The binder covers a mostly helical surface of phosphoribosyl-ATP pyrophosphatase from Betaproteobacteria, where a cluster of acidic side chains lies beside a hydrophobic patch and a polar loop. The binder itself is a nanobody of 121 residues. All structures and binding changes described here are computed predictions, unconfirmed by measurement.

Target sequence: MTQSTEDTLLRLAAVIDSRKGGDPDQSYVSRLFHKGDDAVLKKIGEEATEVVLAAKDVRQGGAPSALVGEVADLWFHCLVMLSHFDLSPADVIAELERREGLSGIEEKALRKRREREENGG

Starting nanobody: QVQLVETGGGLVQPGGSLRLSCTASGYTSRKDSSNWVRQAPGKGLEWLSGIDGDDGDTYYVDSVKGRFTISRDNAKNTLYLQMNSLQPDDTAVYFCARNHQYSVNGNFDYWGQGTQVTVSS

Structure prediction before any mutation:
């Protein structure tokens, strides 16, 4: 039935990758890559602003689905940016999992052990 | 839900002009892409032109560039296709179609019923 959320992001990222060098008249993603790096970066800023505005609207009785839409738009353009740099959502998830798997105490302890190994050889 | 209704089709002589209209009713998103697609007798669907929801950029398949012009009137929720220099191979059912502009799947979420354009002496 429903597959994992990670699977959905990976499938979307794969489609985005397939649109590099494609016909800008046939696909938004191909158009964005055709316009160049700054076009993708501009879209990220625009969508982040729209997320903020949508969140404020929800606090005033606006539809929560509008906020979900704007967050999806932001995530989409982040996936395009990652693809541009030959990265994927798996790289982001791995970084988030690293942060989740370490406590502040554990991380500090690991840093101190690493420093002793480097200094003491 | 969005309903799309095309008008403006008919019989025209070679070299003639027609303007198609597509009126949307129901909820529409400012980020929807609006498109014209046609189907000639016994042929598959052919995407012709699109206009992006956000920035209003327009796109055309090469075979209609210079002859067809897509435009919209947001106050009337109406999409237009001005068709000039019509030839017999432009004979088709013309559909308007809408989709979120960041969709990657190539499908449209909403279609009109189509309007017949016949170019004949």
């Amino acid at each position: 039935m429903t597959q994992s959320t990670e699977d959905t992001l990976l499938r979307l990222a794969a489609v985005i990758d397939s649109r590099k060098g494609g016909d800008p008249d046939q696909s938004y993603v191909s158009r964005l890559f055709h316009k160049g790096d700054d076009a993708v970066l501009k879209k990220i800023g625009e969508e982040a602003t729209e997320v903020v505005l949508a969140a404020k609207d929800v606090r005033q009785g606006g539809a929560p689905s509008a906020l979900v839409g704007e967050v999806a738009d932001l995530w989409f353009h982040c996936l395009v940016m990652l693809s541009h740099f030959d990265l994927s959502p798996a790289d982001v998830i791995a970084e988030l999992e690293r942060r989740e798997g370490l406590s502040g105490i554990e991380e500090k302890a690991l840093r101190k052990r690493r420093e002793r190994e480097e200094n003491g050889g | 839900q969005v309903q799309l209704v095309e008008t403006g089709g008919g019989l025209v002589q070679p070299g003639g002009s027609l303007r198609l209209s597509c009126t949307a009713s129901g909820y529409t998103s400012r980020k929807d892409s609006s498109n014209w697609v046609r189907q000639a007798p016994g042929k598959g669907l052919e995407w012709l032109s699109g206009i992006d929801g956000d920035d209003g950029d327009t796109y055309y398949v090469d075979s209609v560039k210079g002859r067809f012009t897509i435009s919209r009137d947001n106050a009337k929720n109406t999409l237009y296709l001005q068709m000039n220099s019509l030839q017999p191979d432009d004979t088709a059912v013309y559909f308007c179609a809408r989709n979120h502009q960041y969709s990657v799947n190539g499908n449209f979420d909403y279609w009109g019923q189509g309007t017949q354009v016949t170019v004949s002496s």

Numbering runs sequentially along each chain and follows no antibody scheme. At the start, the binder's CDR1 loop faces the acidic cluster, with R30 pairing with target E50, and K31 with target E47, E50, E70 and D73. In CDR2, aspartates form salt bridges to target R31, K35 and K43. From CDR3, Y102 lies against target Y28, D73, F76 and H77, while V104 meets target L12, V15 and F76. Each mutant is built on, and compared with, the best design so far, called the incumbent.

## Mutant 1: N99->K

If the binder takes on N99->K, its engagement with the target is predicted to be enhanced. Neither asparagine nor lysine at this CDR3 position holds a lasting contact with the target, so the contacts do not explain the gain. This mutant becomes the incumbent, and K99 is carried forward.

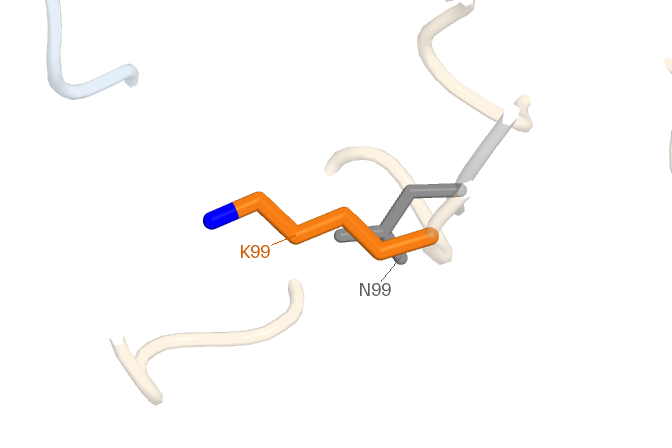
N99->K, with the old side chain in gray and the new in orange; target residues, blue in close-ups, are too distant to be drawn here. Only one of the repeated predictions is pictured each time, with dashes for its possible hydrogen bonds; the text goes by what most predictions agree on, which may be fewer bonds.

## Mutant 2: D54->W + Q101->L

The prediction for D54->W + Q101->L is strongly affinity-reducing. In the incumbent, D54 of CDR2 forms a salt bridge with target K43, and Q101 of CDR3 rests against target Y28. The mutant cannot be placed reliably on the target. Both positions trade polar groups for hydrophobic ones, but their shares of the loss cannot be separated, and neither substitution is kept.

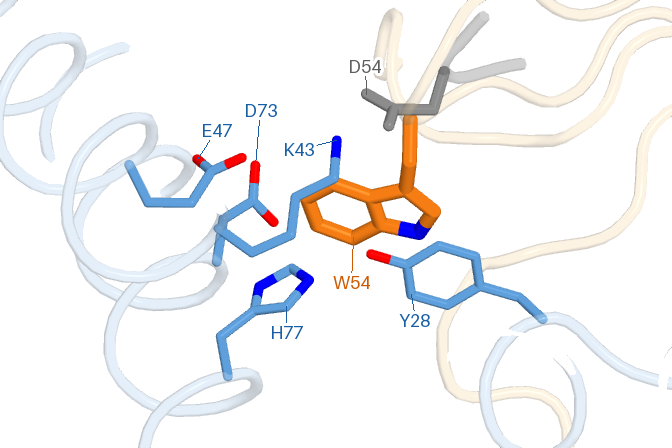
D54->W with target Y28, K43, E47, D73 and H77.

## Mutant 3: Y59->F

The Y59->F mutant's predicted affinity stays about level with the incumbent's. Either ring at this CDR2 position lies against target D25 and R31, suggesting that the tyrosine hydroxyl adds little here. The incumbent keeps Y59.

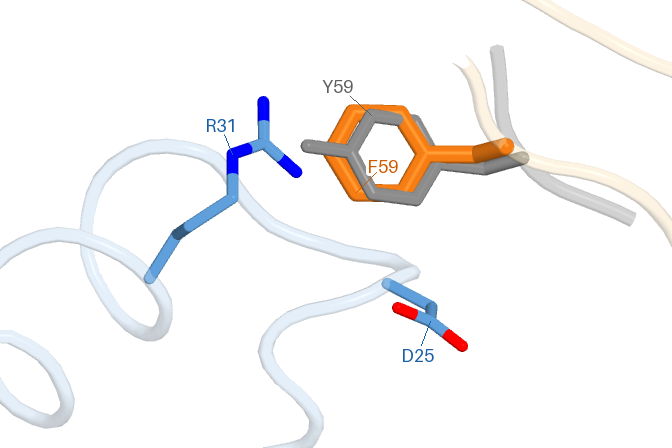
Y59->F beside target D25 and R31.

## Mutant 4: D54->E + Y59->S

With D54->E + Y59->S, the binder's engagement is expected to be severely impaired. Glutamate keeps the charge that paired with target K43 but extends it further, while serine removes the ring that covered target D25 and R31. No dependable bound structure emerges, and either change could be responsible. Both are dropped.

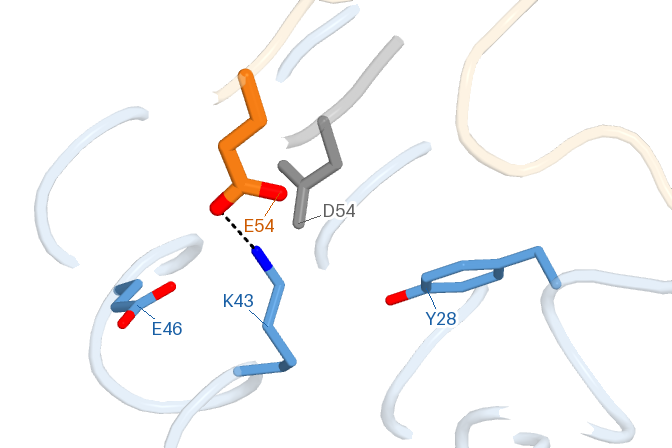
D54->E with target Y28, K43 and E46.

## Mutant 5: Y102->W

Y102->W is computed to be affinity-reducing and is discarded. The binder's tyrosine nestles among target Y28, D73, F76 and H77 and hydrogen-bonds to target K43 and E47. With tryptophan, the binding arrangement becomes uncertain. Its fused rings are still aromatic, but may be too bulky for this site.

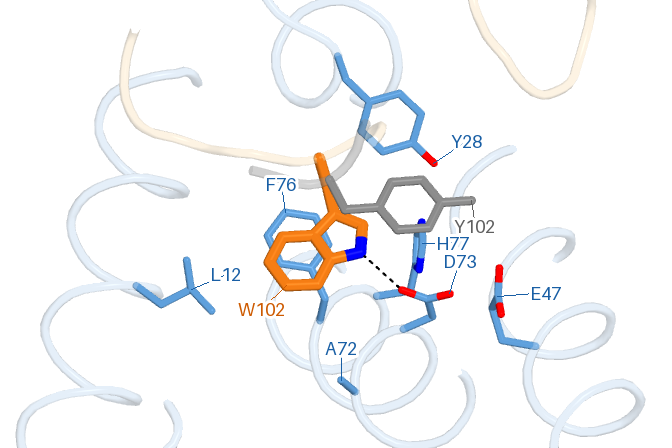
Y102->W among target residues including Y28, E47, D73, F76 and H77.

## Mutant 6: V104->I

The modelled affinity of V104->I roughly matches the incumbent's. Both side chains sit against target L12, V15 and F76, and the backbone hydrogen bond to target R19 persists. The hydrophobic patch seems to accept an extra carbon without rewarding it, so V104 stays.

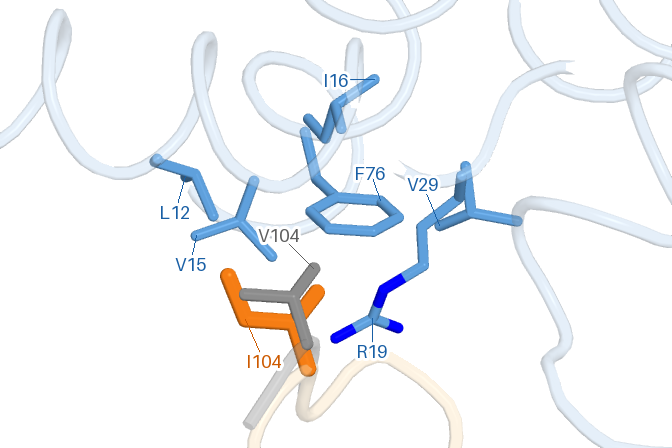
V104->I with nearby target residues, including L12, V15, R19 and F76.

## Mutant 7: N105->Y + G106->Q

If the binder adopts N105->Y + G106->Q, its engagement is predicted to improve. Neither original CDR3 residue has a stable target contact, whereas Y105 now grazes target V15 and Q106 just reaches target R19. The larger side chains may extend the edge of the interface, though such light contacts explain little and single out neither. Both join the incumbent.

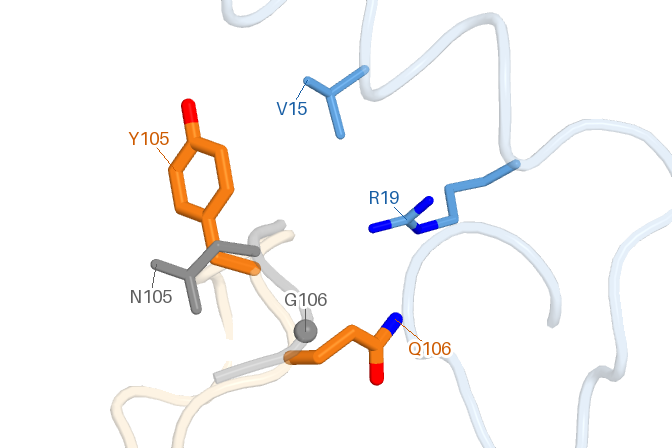
N105->Y + G106->Q with target V15 and R19.

## Mutant 8: Y59->E

The computed verdict on Y59->E is sharply affinity-reducing. The ring that lay on target D25 and R31 is gone, and the mutant has no trustworthy placement. Glutamate might seem a partner for the arginine, but it plausibly costs flat packing surface and brings negative charge near target D25. Y59 remains.

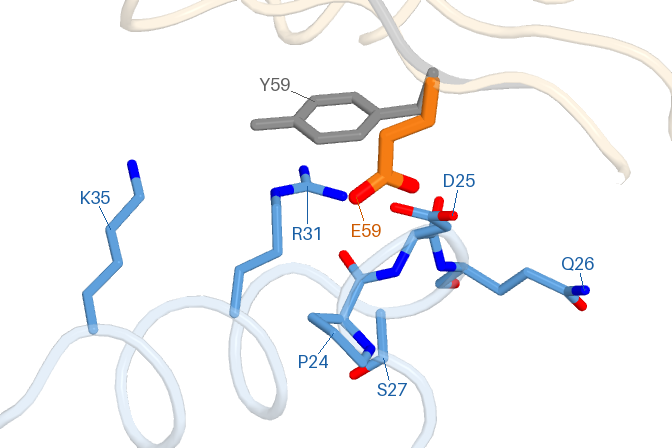
Y59->E laid onto the earlier design's pose, with target residues including D25, R31 and K35.

## Mutant 9: S29->D + Y59->F

The affinity of S29->D + Y59->F is expected to remain near the incumbent's. Binder position 29, in CDR1, makes no persistent contact as serine or aspartate, and F59 retains the packing on target D25 and R31. With the contacts unchanged, a level result is unsurprising. The pair is not carried forward.

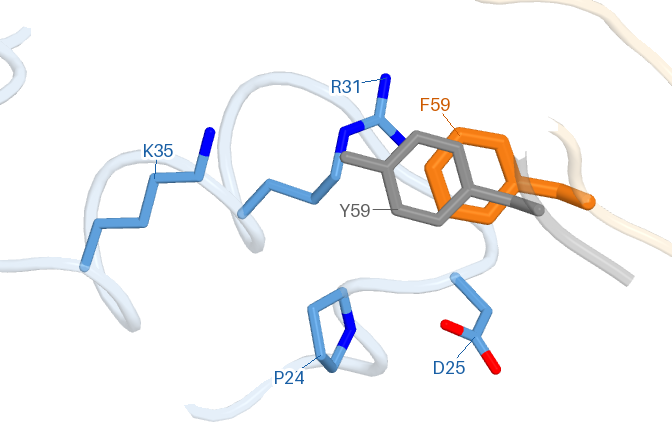
Y59->F with target P24, D25, R31 and K35.

## Mutant 10: Q101->V

Taking on Q101->V is predicted to impair engagement greatly. Glutamine leans on target Y28, which the shorter valine only brushes. A salt bridge appears between binder D57 and target K35, but evidently does not compensate. Weaker packing may contribute, or branching next to the backbone may disturb CDR3 beside Y102. The incumbent stands.

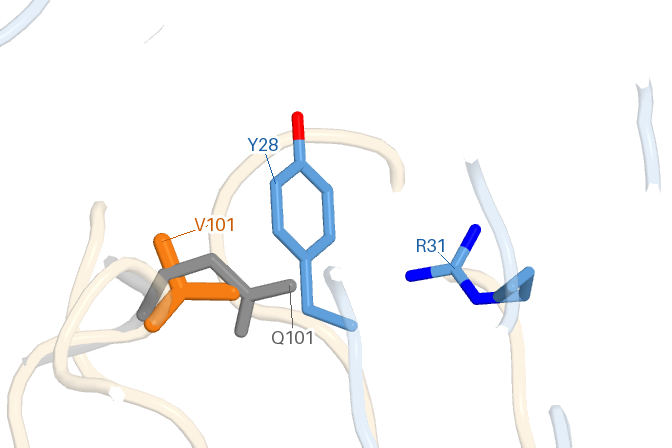
Q101->V with target Y28 and R31.

## Mutant 11: D54->S + Y59->D

D54->S + Y59->D is modelled as strongly affinity-reducing and is set aside. Binder D54 pairs with target K43 but also sits near the like-charged target E47, so serine removes both an attraction and a repulsion. Aspartate replaces the binder's Y59 ring near target D25, echoing Y59->E. That is a plausible cause, but the complex is too uncertain to read, and neither substitution is isolated.

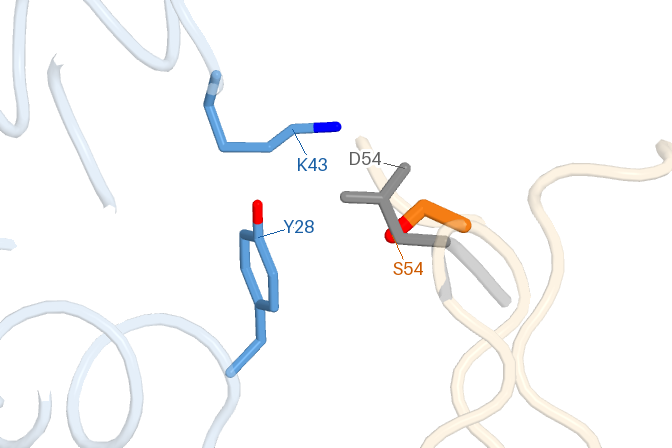
D54->S laid onto the earlier design's pose, with target Y28 and K43.

## Mutant 12: S33->A + Y59->F

Predicted affinity for S33->A + Y59->F holds about level. Position 33 in CDR1 has no regular target partner before or after, and F59 again lies on target D25 and R31. The salt bridge from binder framework residue K65 to target D25 disappears with no evident net cost. The incumbent is unchanged.

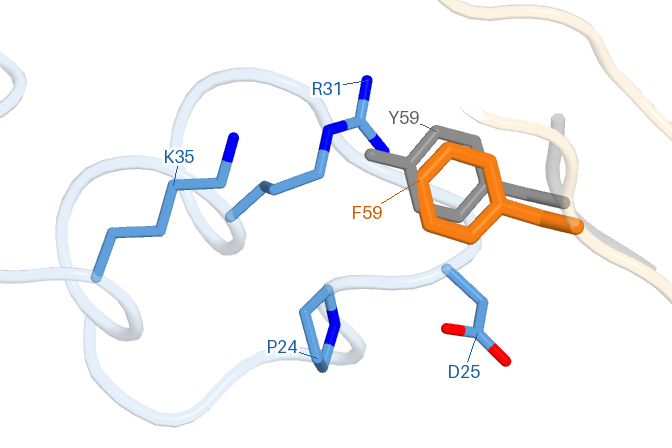
Y59->F alongside target P24, D25, R31 and K35.

## Mutant 13: D57->E + Q106->Y

If the binder acquires D57->E + Q106->Y, its engagement is expected to be preserved. Neither acid at CDR2 position 57 holds a steady contact. Y106 settles against target R19, which glutamine only skimmed, and binder Y105 packs more fully on target V15. Added contact need not mean a better design, and the pair is not retained.

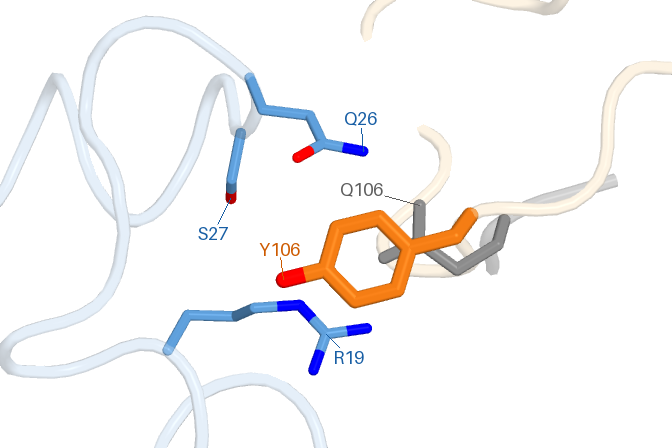
Q106->Y with target R19, Q26 and S27.

## Mutant 14: Y102->H

The prediction marks Y102->H as heavily affinity-reducing, and tyrosine stays. No reliable complex shows where histidine would sit. Its smaller, more polar ring probably fills the space among target Y28, D73, F76 and H77 less well than tyrosine does.

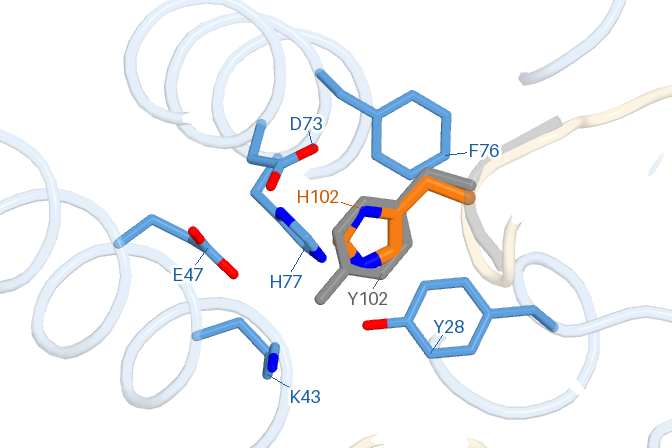
Y102->H with target Y28, K43, E47, D73, F76 and H77.

## Mutant 15: Y102->L

The Y102->L mutant's computed affinity sinks far below the incumbent's, and it is discarded. Its position on the target is again unresolved. Leucine is hydrophobic but lacks the flat ring that tyrosine sets among target Y28, F76 and H77, which suggests that hydrophobicity alone is insufficient here.

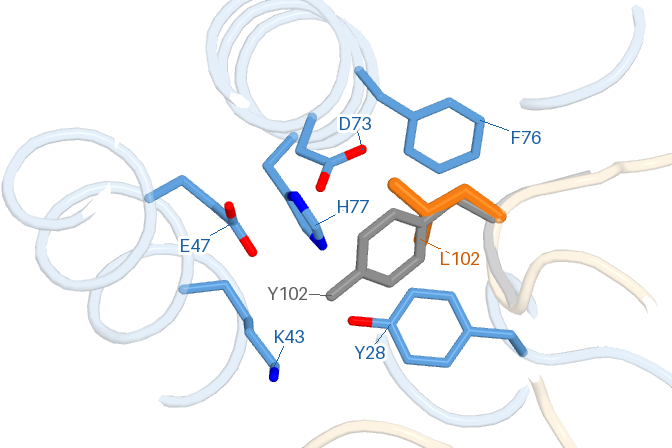
Y102->L among target Y28, K43, E47, D73, F76 and H77.

## Mutant 16: D52->T + Y59->F

With D52->T + Y59->F, engagement is predicted to be greatly enhanced. In CDR2, T52 gives up the aspartate's salt bridge to target R31 and finds no lasting partner. F59, however, now spreads across target Q26, S27 and Y28 as well as D25 and R31.

Other contacts shift too. Binder R30 gains a salt bridge to target E50, binder T58 a backbone hydrogen bond to target R31, and binder Y60 a backbone-to-backbone hydrogen bond with target D25. Binder D55 loses its bridge to target K35, and binder Q101 its packing on target Y28.

Since Y59->F alone made little difference in an earlier incumbent, D52->T may let CDR2 reseat against the target loop. It is never tested alone, so the gain belongs to the pair. Both enter the incumbent.

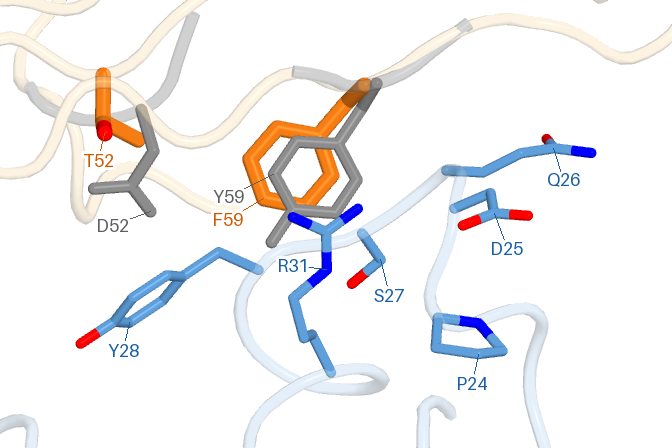
D52->T + Y59->F, with the old binder laid onto the new pose, beside target P24, D25, Q26, S27, Y28 and R31.

## Mutant 17: T58->S + Y102->E

T58->S + Y102->E is computed to be severely affinity-reducing. S58 in CDR2 preserves the backbone hydrogen bond to target R31. E102 touches the same packing partners as tyrosine, but loses the hydrogen bonds to target K43 and E47 and puts negative charge near target E47 and D73. Repulsion and loss of the ring are the likelier causes, although S58 may contribute. Neither is kept.

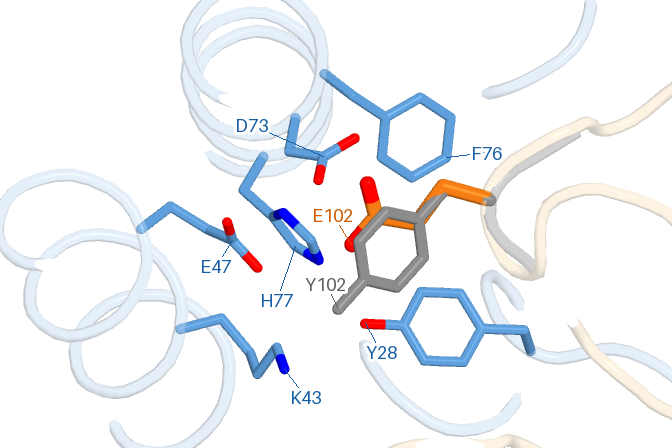
Y102->E with target Y28, K43, E47, D73, F76 and H77.

## Mutant 18: D54->S + Y102->F

The predicted affinity of D54->S + Y102->F stays close to that of the incumbent, which remains in place. F102 keeps the ring's packing without the hydroxyl's hydrogen bonds, and binder K31 loses its bridge to target E47. S54 makes no stable contact but removes an acid near that same glutamate. The ring may matter more than the hydroxyl, or relief of repulsion may offset the lost bonds.

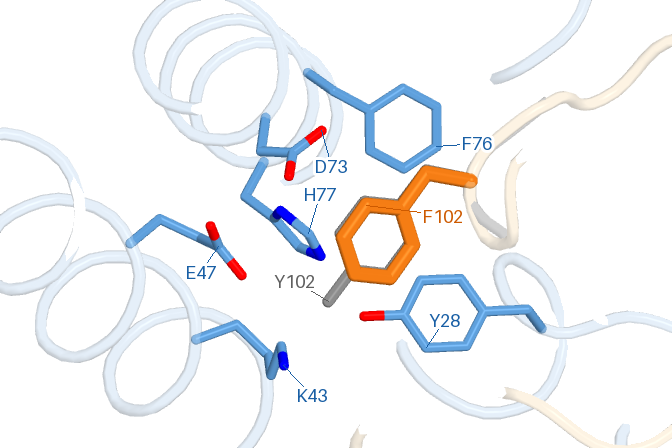
Y102->F among target Y28, K43, E47, D73, F76 and H77.

## What the target wants

The best design overall is mutant 16, which carries D52->T + Y59->F + N99->K + N105->Y + G106->Q. It is predicted to bind far better than the starting nanobody, and its interface is modelled with confidence.

Final sequence: QVQLVETGGGLVQPGGSLRLSCTASGYTSRKDSSNWVRQAPGKGLEWLSGITGDDGDTFYVDSVKGRFTISRDNAKNTLYLQMNSLQPDDTAVYFCARKHQYSVYQNFDYWGQGTQVTVSS

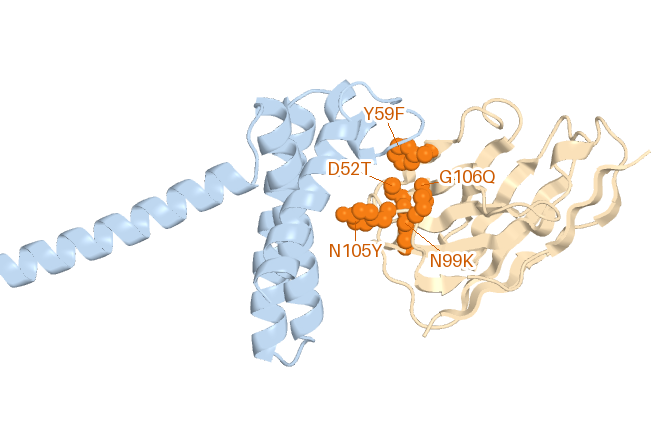
The whole final complex, with the target in pale blue, the binder in pale orange and side chains that differ from the start as orange spheres.

The predictions favor a six-membered aromatic ring at binder position 102, set among target Y28, D73, F76 and H77. Tyrosine serves, as does phenylalanine when accompanied by D54->S. Nearby, position 104 suits valine or isoleucine against target L12, V15 and F76. Binder position 59 also calls for a ring, lying along the target loop and R31, and does best as phenylalanine paired with T52.

The favored model presents the binder's basic R30 and K31 to the acidic cluster, with binder H100 hydrogen-bonding to target D73, although none of these is varied. Backbone hydrogen bonds at binder positions 58 and 60 support the contact around F59. The predictions also favor K99 and the Y105 and Q106 pair, for reasons the contacts leave unclear.

They argue against tryptophan, histidine or leucine at binder position 102, valine at 101, and acids in place of the rings at 59 and 102, where the target has acids of its own. Above all, they favor well-fitted aromatic rings at those two sites, with positive charge facing the acidic cluster.